Antibody recognition of a mixed greasy and charged surface on a PIN domain protein

The target is a PIN domain-containing protein from the TACK group of archaea, and the binder is an antibody Fv, a heavy and a light variable domain. The site poses a divided chemical problem. Its helices offer leucine, isoleucine and tyrosine side chains, which favor close nonpolar and aromatic contact. Its strands and their edges carry acids and bases, which call for matched charge and punish a wrong one. A good binder has to serve both without letting either spoil the other. All the structures and binding outcomes described here come from computation, and none has been measured.

Target sequence: MVEVHLDTDVLIDLIERKPLNEIISLMERYDFKISAVVFFEFMVGVYRTGRTYLKPLILNYIEVLPITREIADKSAEIEAELMKRGEPIDARNLMIASTAIVREAMLWTNNLKHFQRLKSYGLKLFNSRV

Starting binder, heavy then light chain: VH: DVQLQESGPSLVKPSQTLSLTCSVTGDSIKTHKWSWIRKFPGNRLEYMGFVAPYEENVYNPSLKSRISITRDTSKNQYYLDLNSVTTEDTATYYCANHRLSYWGQGTLVTVSA VL: DIVLTQSPATLSVTPGNSVSLSCRASQSIYFDLHWYQQKSHESPRLLIKYANILQSGIPSRFSGSGSGTDFTLSINSVETEDFGMYFCQQSYEEPRTFGGGTKLEIK

Predicted starting complex, target first:
Amino acid sequence: MVEVHLDTDVLIDLIERKPLNEIISLMERYDFKISAVVFFEFMVGVYRTGRTYLKPLILNYIEVLPITREIADKSAEIEAELMKRGEPIDARNLMIASTAIVREAMLWTNNLKHFQRLKSYGLKLFNSRV
Amino acid sequence: DVQLQESGPSLVKPSQTLSLTCSVTGDSIKTHKWSWIRKFPGNRLEYMGFVAPYEENVYNPSLKSRISITRDTSKNQYYLDLNSVTTEDTATYYCANHRLSYWGQGTLVTVSA
Amino acid sequence: DIVLTQSPATLSVTPGNSVSLSCRASQSIYFDLHWYQQKSHESPRLLIKYANILQSGIPSRFSGSGSGTDFTLSINSVETEDFGMYFCQQSYEEPRTFGGGTKLEIK
């Protein structure tokens, strides 16, 4: 089963725009994971809106991956190179991408302009057409 | 498809440790949570807990410190240890994935002198 | 712990008739309620996820409804293969818990 990491906007779109049965069907076809950064960003919205029932829904179907020393190191290496080119990237997006790079997984994102330039560092982007 | 199979002794003496193995095929256990459930005589089901790859295991408080769930990713197996058993621990034991959509066949463990 | 109370404990039905099985939670679990069937000498079989999502391979005569604290499993035109135990299960809060079960038997 293919490991696919969701960025925050995709996770929100799935939860808010798709019927639950379609989400479950996708989770039976792909091994979905999220970084701890994505979990943080998603849960801020959950707590602000009081929709705490979404926490067990996410945790029942998706593994939350830690930001390890290896992921932090990869992030720092990539950011340093991007800074030399005058093209720094938001740290949260970089850690999300680096989590996928270190795990050799694909990233599903709607924000291609921020992530496309990380392909040269090993990022693979998920084609959501099925 | 994922397949799970329980193995271990069918008879355990009171005060001993009940130890079971779940063998998983069709998927790696390395990156997912995995559960143990038991069914008592009289058809009462009890969720016992899960082993997790990235966070703390969660155990049913009713089992307190008697339960331990561990894993060996090189063998693609995970394990149940239940200490200090009594006749009230007689049950059919199931392993299952975290979503409880794939279950083993179950193994009856009788606790008797 | 969240207690799930299933009623009735036993339900006798003639094949061809329809039945409803009840599960009530001790606190709101929103829609985080799942239904299982277990026949003699078999493992539990997942029928319904999240109150009303019919699982692949489960006959369309099975359906689920409810939210919050009150949930129902419905079987339209019961067939002889449907007799056995039915359990509800919540995954809203750890520890996960099961209902006491409803035995569906031939009248």
């Amino acid at each position: 089963m293919v490991e696919v990491h969701l960025d925050t906007d995709v996770l929100i779109d799935l939860i808010e725009r798709k019927p639950l049965n379609e989400i479950i069907s996708l989770m039976e076809r792909y091994d979905f994971k999220i970084s701890a950064v994505v979990f943080f960003e998603f849960m801020v919205g959950v707590y602000r809106t009081g929709r705490t029932y979404l926490k067990p829904l996410i945790l029942n179907y998706i593994e939350v991956l830690p930001i390890t020393r290896e992921i932090a190191d990869k992030s720092a290496e990539i950011e340093a190179e991007l800074m030399k080119r005058g093209e720094p990237i938001d740290a949260r997006n970089l850690m999300i991408a680096s989590t996928a790079i270190v795990r050799e997984a694909m990233l599903w994102t709607n924000n291609l302009k921020h992530f496309q330039r990380l392909k040269s560092y090993g990022l693979k982007l998920f084609n959501s057409r099925v | 498809d994922v397949q799970l199979q329980e193995s271990g002794p069918s008879l355990v003496k009171p005060s001993q440790t009940l130890s079971l193995t779940c063998s998983v095929t069709g998927d790696s256990i390395k990156t997912h949570k995995w559960s143990w459930i038991r069914k008592f005589p009289g058809n009462r089901l009890e969720y016992m807990g899960f082993v997790a790859p990235y966070e703390e295991n969660v155990y049913n408080p009713s089992l307190k410190s008697r339960i331990s769930i561990t894993r060996d990713t090189s063998k693609n197996q995970y394990y149940l240890d239940l200490n200090s058993v009594t006749t009230e621990d007689t049950a059919t034991y199931y392993c299952a994935n975290h979503r409880l959509s794939y279950w083993g066949q179950g193994t009856l463990v009788t606790v008797s002198a | 712990d969240i207690v799930l109370t299933q009623s009735p404990a036993t339900l006798s039905v003639t094949p061809g008739n329809s039945v409803s099985l009840s599960c009530r939670a001790s606190q709101s679990i929103y829609f985080d309620l799942h239904w299982y069937q277990q026949k003699s000498h078999e493992s539990p079989r997942l029928l319904i996820k999240y109150a009303n999502i019919l699982q692949s391979g489960i006959p369309s005569r099975f359906s689920g409804s409810g939210s919050g604290t009150d949930f129902t499993l419905s079987i339209n035109s019961v067939e002889t293969e449907d007799f056995g135990m039915y359990f509800c299960q919540q995954s809203y809060e750890e520890p996960r818990t099961f209902g006491g079960g409803t035995k569906l038997e031939i009248k």

Binder residues carry the prefix H: or L:, and target residues are called the target's. Numbers run sequentially along each chain as shown, not by an antibody numbering scheme. In the starting model, the heavy chain covers the charged strands: H:Lys33 forms a salt bridge with the target's Glu63, and H:Tyr54 lies against Glu63, Leu65 and Pro66. The light chain covers the helices, where L:Tyr30, L:Phe31, L:Tyr50, L:Ile53 and L:Tyr92 meet mostly nonpolar and aromatic side chains. Each step below alters the baseline, meaning the best design so far.

Step 1 makes two swaps, H:His98 to Glu in CDR-H3 and L:Lys49 to Ile in the light-chain framework. The result is a much poorer predicted binder, and the baseline stands. Before the swaps, H:His98 rests on the target's Asn60 and L:Lys49 hydrogen-bonds to Tyr61. Afterwards the model finds no placement it can trust, so the new contacts cannot be read. One likely factor is that isoleucine cannot make lysine's polar contact, but the pair does not show which swap does the harm.

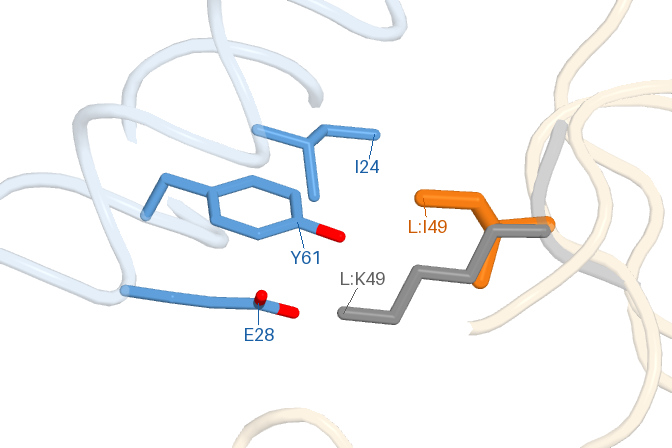
L:Lys49 (gray) to Ile (orange), laid onto the earlier design's pose, with the target's Ile24, Glu28 and Tyr61 in blue. The close-ups each come from a single predicted structure, whose polar contacts are dashed; the discussion ignores those that don't recur across predictions.

Step 2 pairs H:Tyr54 to Arg, in CDR-H2, with L:Phe31 to Leu, in CDR-L1. This too is a much poorer predicted binder, and neither swap is kept. H:Tyr54 had packed on the target's Glu63, Leu65 and Pro66 and hydrogen-bonded to Arg103, while L:Phe31 had packed on Leu20 and Tyr53. Again no reliable pose emerges. The new arginine probably suffers from like charge near the target's Arg103, though the loss of the L:Phe31 ring may matter as much.

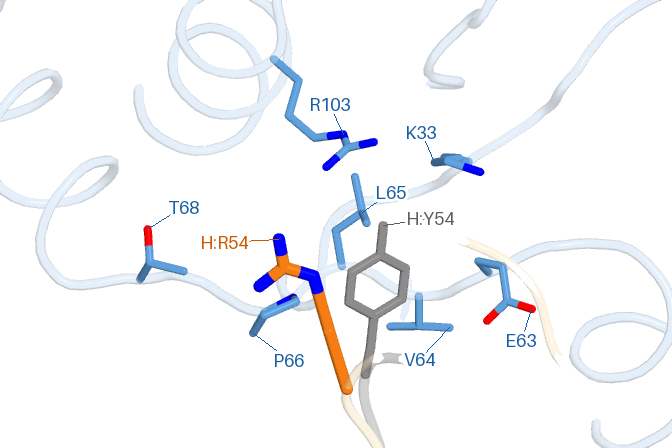
H:Tyr54 to Arg, laid onto the earlier design's pose, near the target's Lys33, Glu63, Val64, Leu65, Pro66, Thr68 and Arg103.

Step 3 is a single swap in CDR-L1, L:Tyr30 to Trp. It leaves predicted binding about level, and the baseline is unchanged. Tyrosine packs on the target's Tyr53, and so does tryptophan, which suggests that either aromatic ring can fill this role. Elsewhere, L:Tyr50 and L:Tyr92 gain hydrogen bonds to Asn60 and Thr52, while H:His32, H:Arg99 and L:Ser91 each lose one.

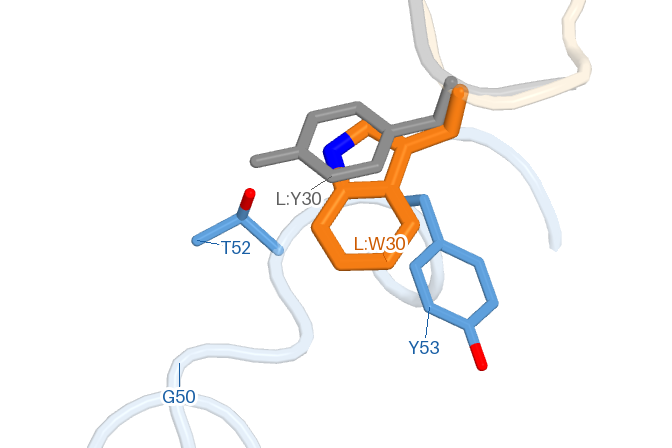
L:Tyr30 to Trp beside the target's Gly50, Thr52 and Tyr53.

Step 4 combines H:Arg99 to Gln, in CDR-H3, with L:Tyr50 to Leu, in CDR-L2. Together they give a better predicted binder, which becomes the baseline. H:Arg99 had reached the backbone of the target's Met27 and Tyr61; H:Gln99 instead hydrogen-bonds to the backbone of Asn60 and still packs on Tyr61. L:Leu50 keeps tyrosine's contacts with Leu20, Leu57 and Tyr61 but gives up Ile24. L:Phe31 gains Leu57, and L:Lys49 loses its hydrogen bond to Tyr61. A compact nonpolar side chain plausibly suits this greasy patch, but the gain belongs to the pair.

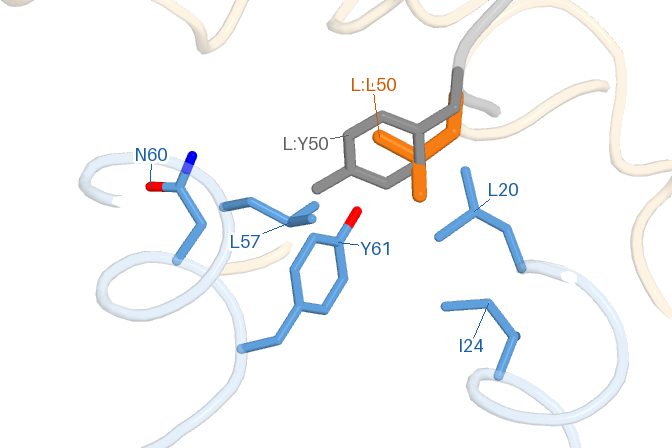
L:Tyr50 to Leu among the target's Leu20, Ile24, Leu57, Asn60 and Tyr61.

Step 5 returns to CDR-L1 with L:Tyr30 to Arg. This is a much poorer predicted binder and is dropped. Arginine still packs on the target's Tyr53, as tyrosine did, so the direct contact survives. The neighbors fare worse: L:Phe31 loses Tyr53 and Leu57, and L:Tyr92 loses Pro56, while H:Lys33 gains a hydrogen bond to the backbone of Leu59. A likely reading is that a charged, non-aromatic side chain disturbs the aromatic cluster around it.

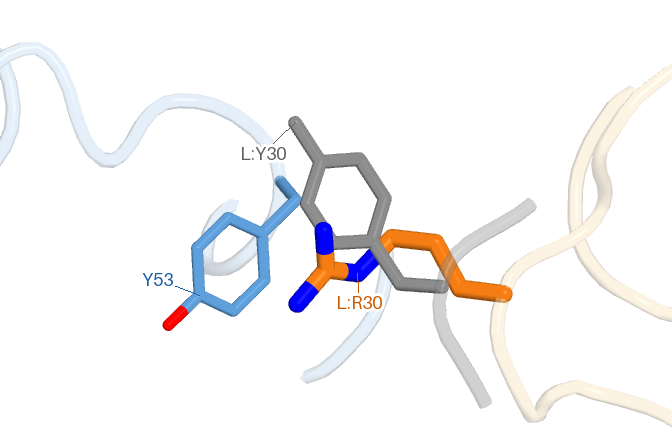
L:Tyr30 to Arg beside the target's Tyr53.

Step 6 changes L:Gln55 to Asn, at the edge of CDR-L2. The shorter side chain makes a better predicted binder, and the swap is carried forward. Neither residue holds a steady contact with the target, so any benefit must be indirect. In the new model L:Lys49 gives up packing on Tyr61 and forms a salt bridge with Glu28, and L:Leu50 regains Ile24. The contacts do not show how residue 55 would bring this about.

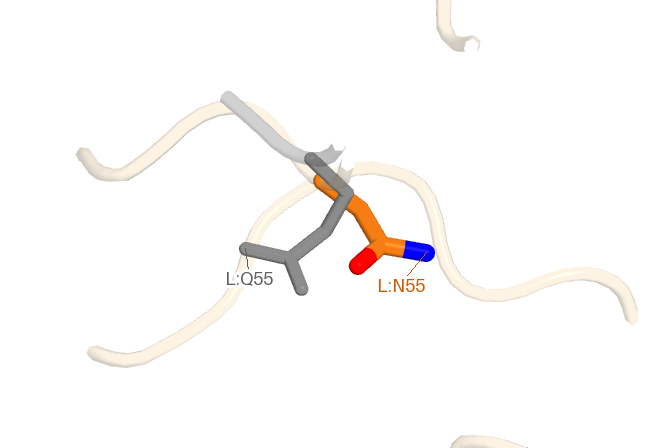
L:Gln55 to Asn, with no target residue close enough to be drawn.

Step 7 swaps H:Thr31 to Leu in CDR-H1. It is a much poorer predicted binder, so threonine stays. In the baseline, the backbone of H:Thr31 hydrogen-bonds to the target's Lys33. Leucine packs on Lys33 and Arg103 instead, and nearby H:Lys33 loses its salt bridge with the target's Glu63. The probable cost is a bulky nonpolar side chain set among charged groups.

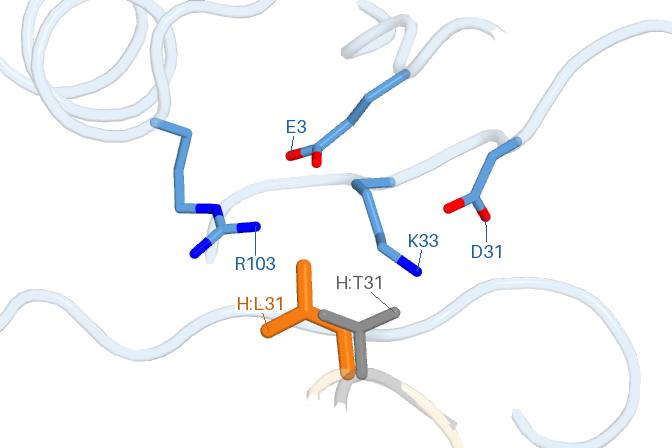
H:Thr31 to Leu near the target's Glu3, Asp31, Lys33 and Arg103.

Step 8 makes two swaps, H:Tyr54 to Phe in CDR-H2 and L:Asp32 to Tyr in CDR-L1. The pair is a better predicted binder and sets a new baseline. H:Phe54 keeps the packing on the target's Glu63, Leu65 and Pro66 but loses the hydrogen bond to Arg103. L:Asp32 had only grazed Tyr53 and Pro56; L:Tyr32 packs on Pro56 and Leu57 and hydrogen-bonds to the backbone of Tyr53 and Leu57. H:Thr31 also gains a hydrogen bond to Lys33, while L:Phe31 and L:Leu50 let go of Leu57. Tyrosine's large ring and polar hydroxyl may explain the richer contact at position 32, but this step alone cannot divide the credit.

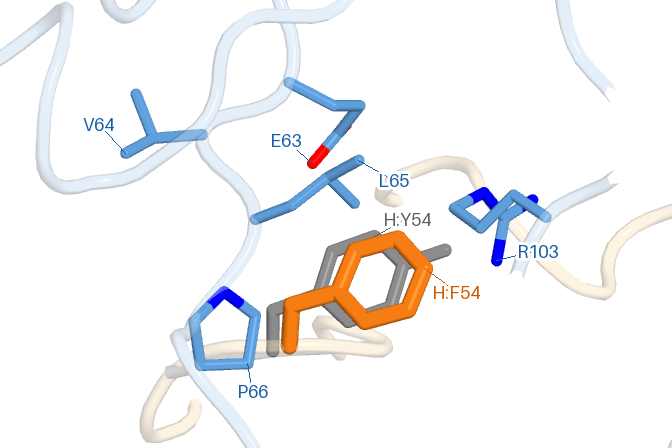
H:Tyr54 to Phe near the target's Glu63, Val64, Leu65, Pro66 and Arg103.

Step 9 restores H:Phe54 to Tyr and changes L:Tyr92 to Phe in CDR-L3. Predicted binding is essentially unchanged, and the baseline is retained. H:Tyr54 recovers its hydrogen bond to the target's Arg103 and packs as before, while H:Thr31 loses its bond to Lys33. L:Phe92 keeps tyrosine's packing on Tyr53 and Pro56. Both positions seem to rely mainly on an aromatic ring, although two small opposing effects could also cancel.

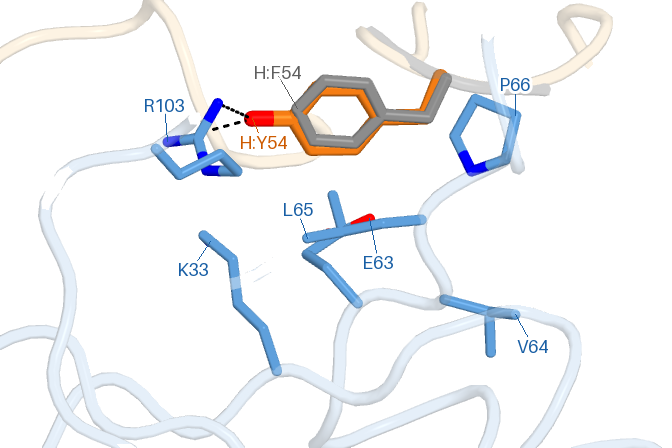
H:Phe54 to Tyr near the target's Lys33, Glu63, Val64, Leu65, Pro66 and Arg103.

Step 10 tests L:Tyr32 to Asn on its own. It is a poorer predicted binder, and tyrosine remains. The baseline's side-chain hydrogen bonds to the backbone of the target's Tyr53 and Leu57 vanish, as does the packing on Pro56 and Leu57; asparagine makes only slight contact. L:Phe31 and L:Leu50 recover Leu57, but L:Ser91 loses its hydrogen bonds to Asn60. Asparagine is probably too small, and lacks the ring, to replace what tyrosine does here.

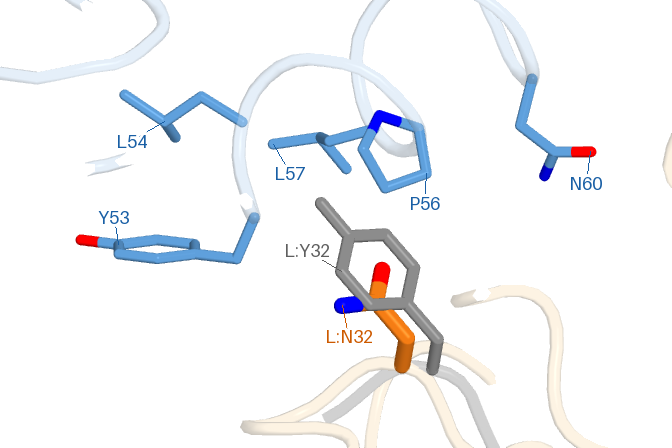
L:Tyr32 to Asn near the target's Tyr53, Leu54, Pro56, Leu57 and Asn60.

Step 11 swaps L:Leu50 to Gln in CDR-L2. The outcome is a poorer predicted binder, and the swap is not kept. Leucine packs on the target's Ile24 and Tyr61. Glutamine packs on Leu20 and Ile24 and adds a hydrogen bond to Tyr61, so the contact list looks no thinner. The likely penalty is placing a polar amide against nonpolar side chains.

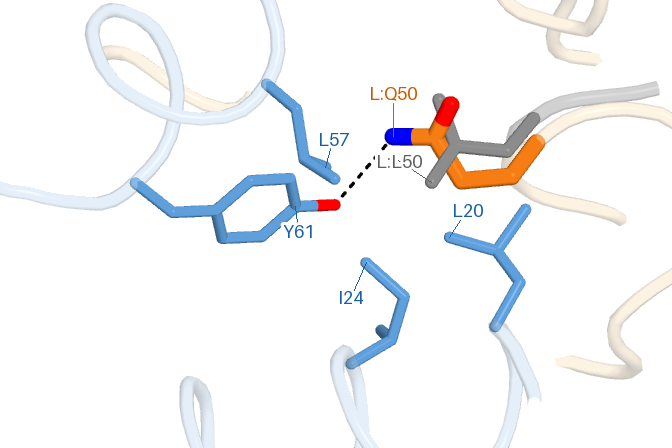
L:Leu50 to Gln among the target's Leu20, Ile24, Leu57 and Tyr61.

Step 12 joins L:Ile53 to Lys, in CDR-L2, with L:Tyr92 to Ile, in CDR-L3. The pair is a poorer predicted binder, and the baseline holds. L:Lys53 keeps isoleucine's contacts with the target's Leu20 and Asn21 and adds Ile24. L:Ile92, by contrast, loses tyrosine's packing on Tyr53 and retains only a light touch on Pro56. The missing aromatic ring is a plausible cause, but the new charge at position 53 cannot be cleared.

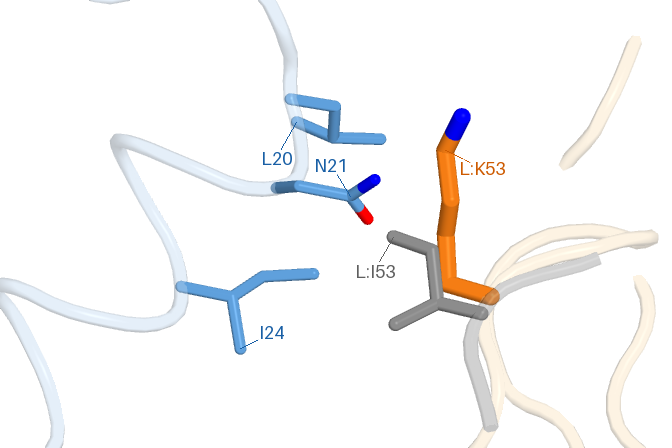
L:Ile53 to Lys near the target's Leu20, Asn21 and Ile24.

Step 13 changes H:Thr31 to Ala in CDR-H1. It is predicted to bind about as well as the baseline, which stays in place. Threonine hydrogen-bonds to the target's Lys33 and packs on it; alanine merely brushes Lys33, Glu63 and Arg103. The threonine contacts therefore seem to add little in the model, and a small side chain appears to be enough.

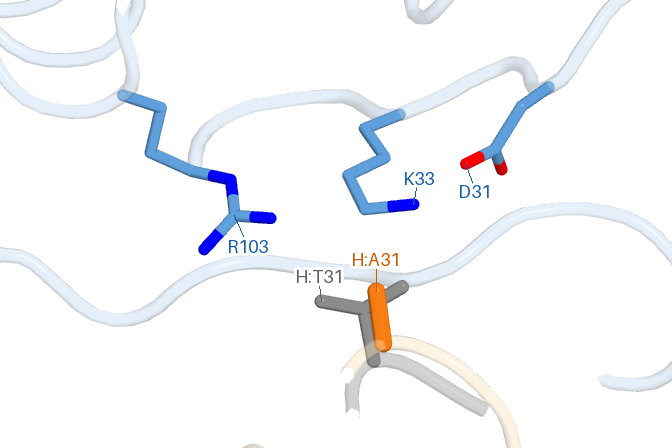
H:Thr31 to Ala near the target's Asp31, Lys33 and Arg103.

Step 14 pairs H:Phe54 to Ser, in CDR-H2, with L:Tyr32 to Arg, in CDR-L1. It is a much poorer predicted binder, and neither swap is adopted. The baseline's phenylalanine packs on the target's Glu63, Leu65 and Pro66, and its tyrosine holds Tyr53, Pro56 and Leu57. With both replaced, the model offers no dependable pose. Losing two aromatic rings at once is a reasonable explanation, though the share of each is unknown.

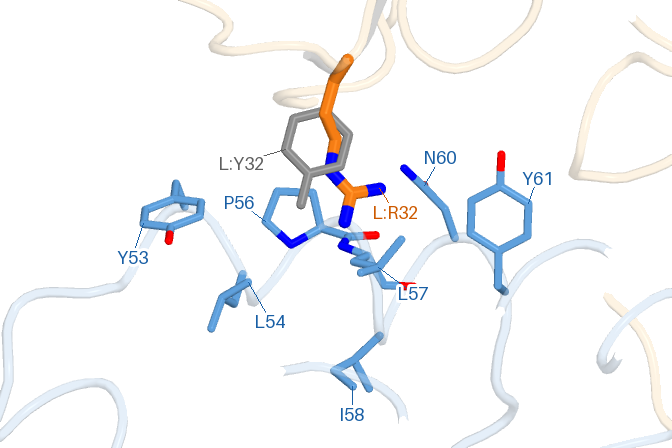
L:Tyr32 to Arg, laid onto the earlier design's pose, near the target's Tyr53, Leu54, Pro56, Leu57, Ile58, Asn60 and Tyr61.

The overall best is the design from step 8, a much better predicted binder than the start. It carries H:Tyr54 to Phe, H:Arg99 to Gln, L:Asp32 to Tyr, L:Tyr50 to Leu and L:Gln55 to Asn.

Final binder, heavy then light chain: VH: DVQLQESGPSLVKPSQTLSLTCSVTGDSIKTHKWSWIRKFPGNRLEYMGFVAPFEENVYNPSLKSRISITRDTSKNQYYLDLNSVTTEDTATYYCANHQLSYWGQGTLVTVSA VL: DIVLTQSPATLSVTPGNSVSLSCRASQSIYFYLHWYQQKSHESPRLLIKLANILNSGIPSRFSGSGSGTDFTLSINSVETEDFGMYFCQQSYEEPRTFGGGTKLEIK

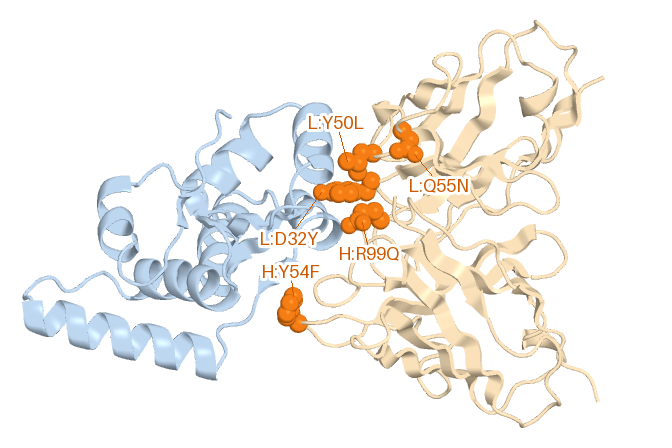
The whole final complex, with the target in pale blue, the binder in pale orange and the side chains that differ from the start as orange spheres.

What the predictions favor is an aromatic light-chain surface over the target's helices, joined to a restrained heavy-chain contact with its charged strands. L:30 wants an aromatic ring: tyrosine and tryptophan serve equally, and arginine does not. L:32 favors tyrosine over asparagine, and arginine there appears only in a failed pair. L:92 accepts tyrosine or phenylalanine, while isoleucine is doubtful because it was tried alongside another swap. L:50 favors leucine over glutamine, in keeping with its nonpolar surroundings.

On the heavy chain, H:54 appears to need an aromatic ring against Glu63, Leu65 and Pro66; arginine and serine both fail there, but each in company. H:31 should stay small, since threonine and alanine are level and leucine is much poorer. H:Lys33 pairs with the target's Glu63 and L:Lys49 with its Glu28, sensible matches of charge to keep, although neither has been tested cleanly. The hydrogen bonds from L:Ser91 to Asn60 are likewise untested. The main things to avoid are charge within the aromatic cluster, polar groups against the greasy patch and nonpolar bulk beside the target's Lys33 and Arg103. L:Asn55 is a reminder that a residue without steady contact can still shift the prediction, for reasons the model leaves open.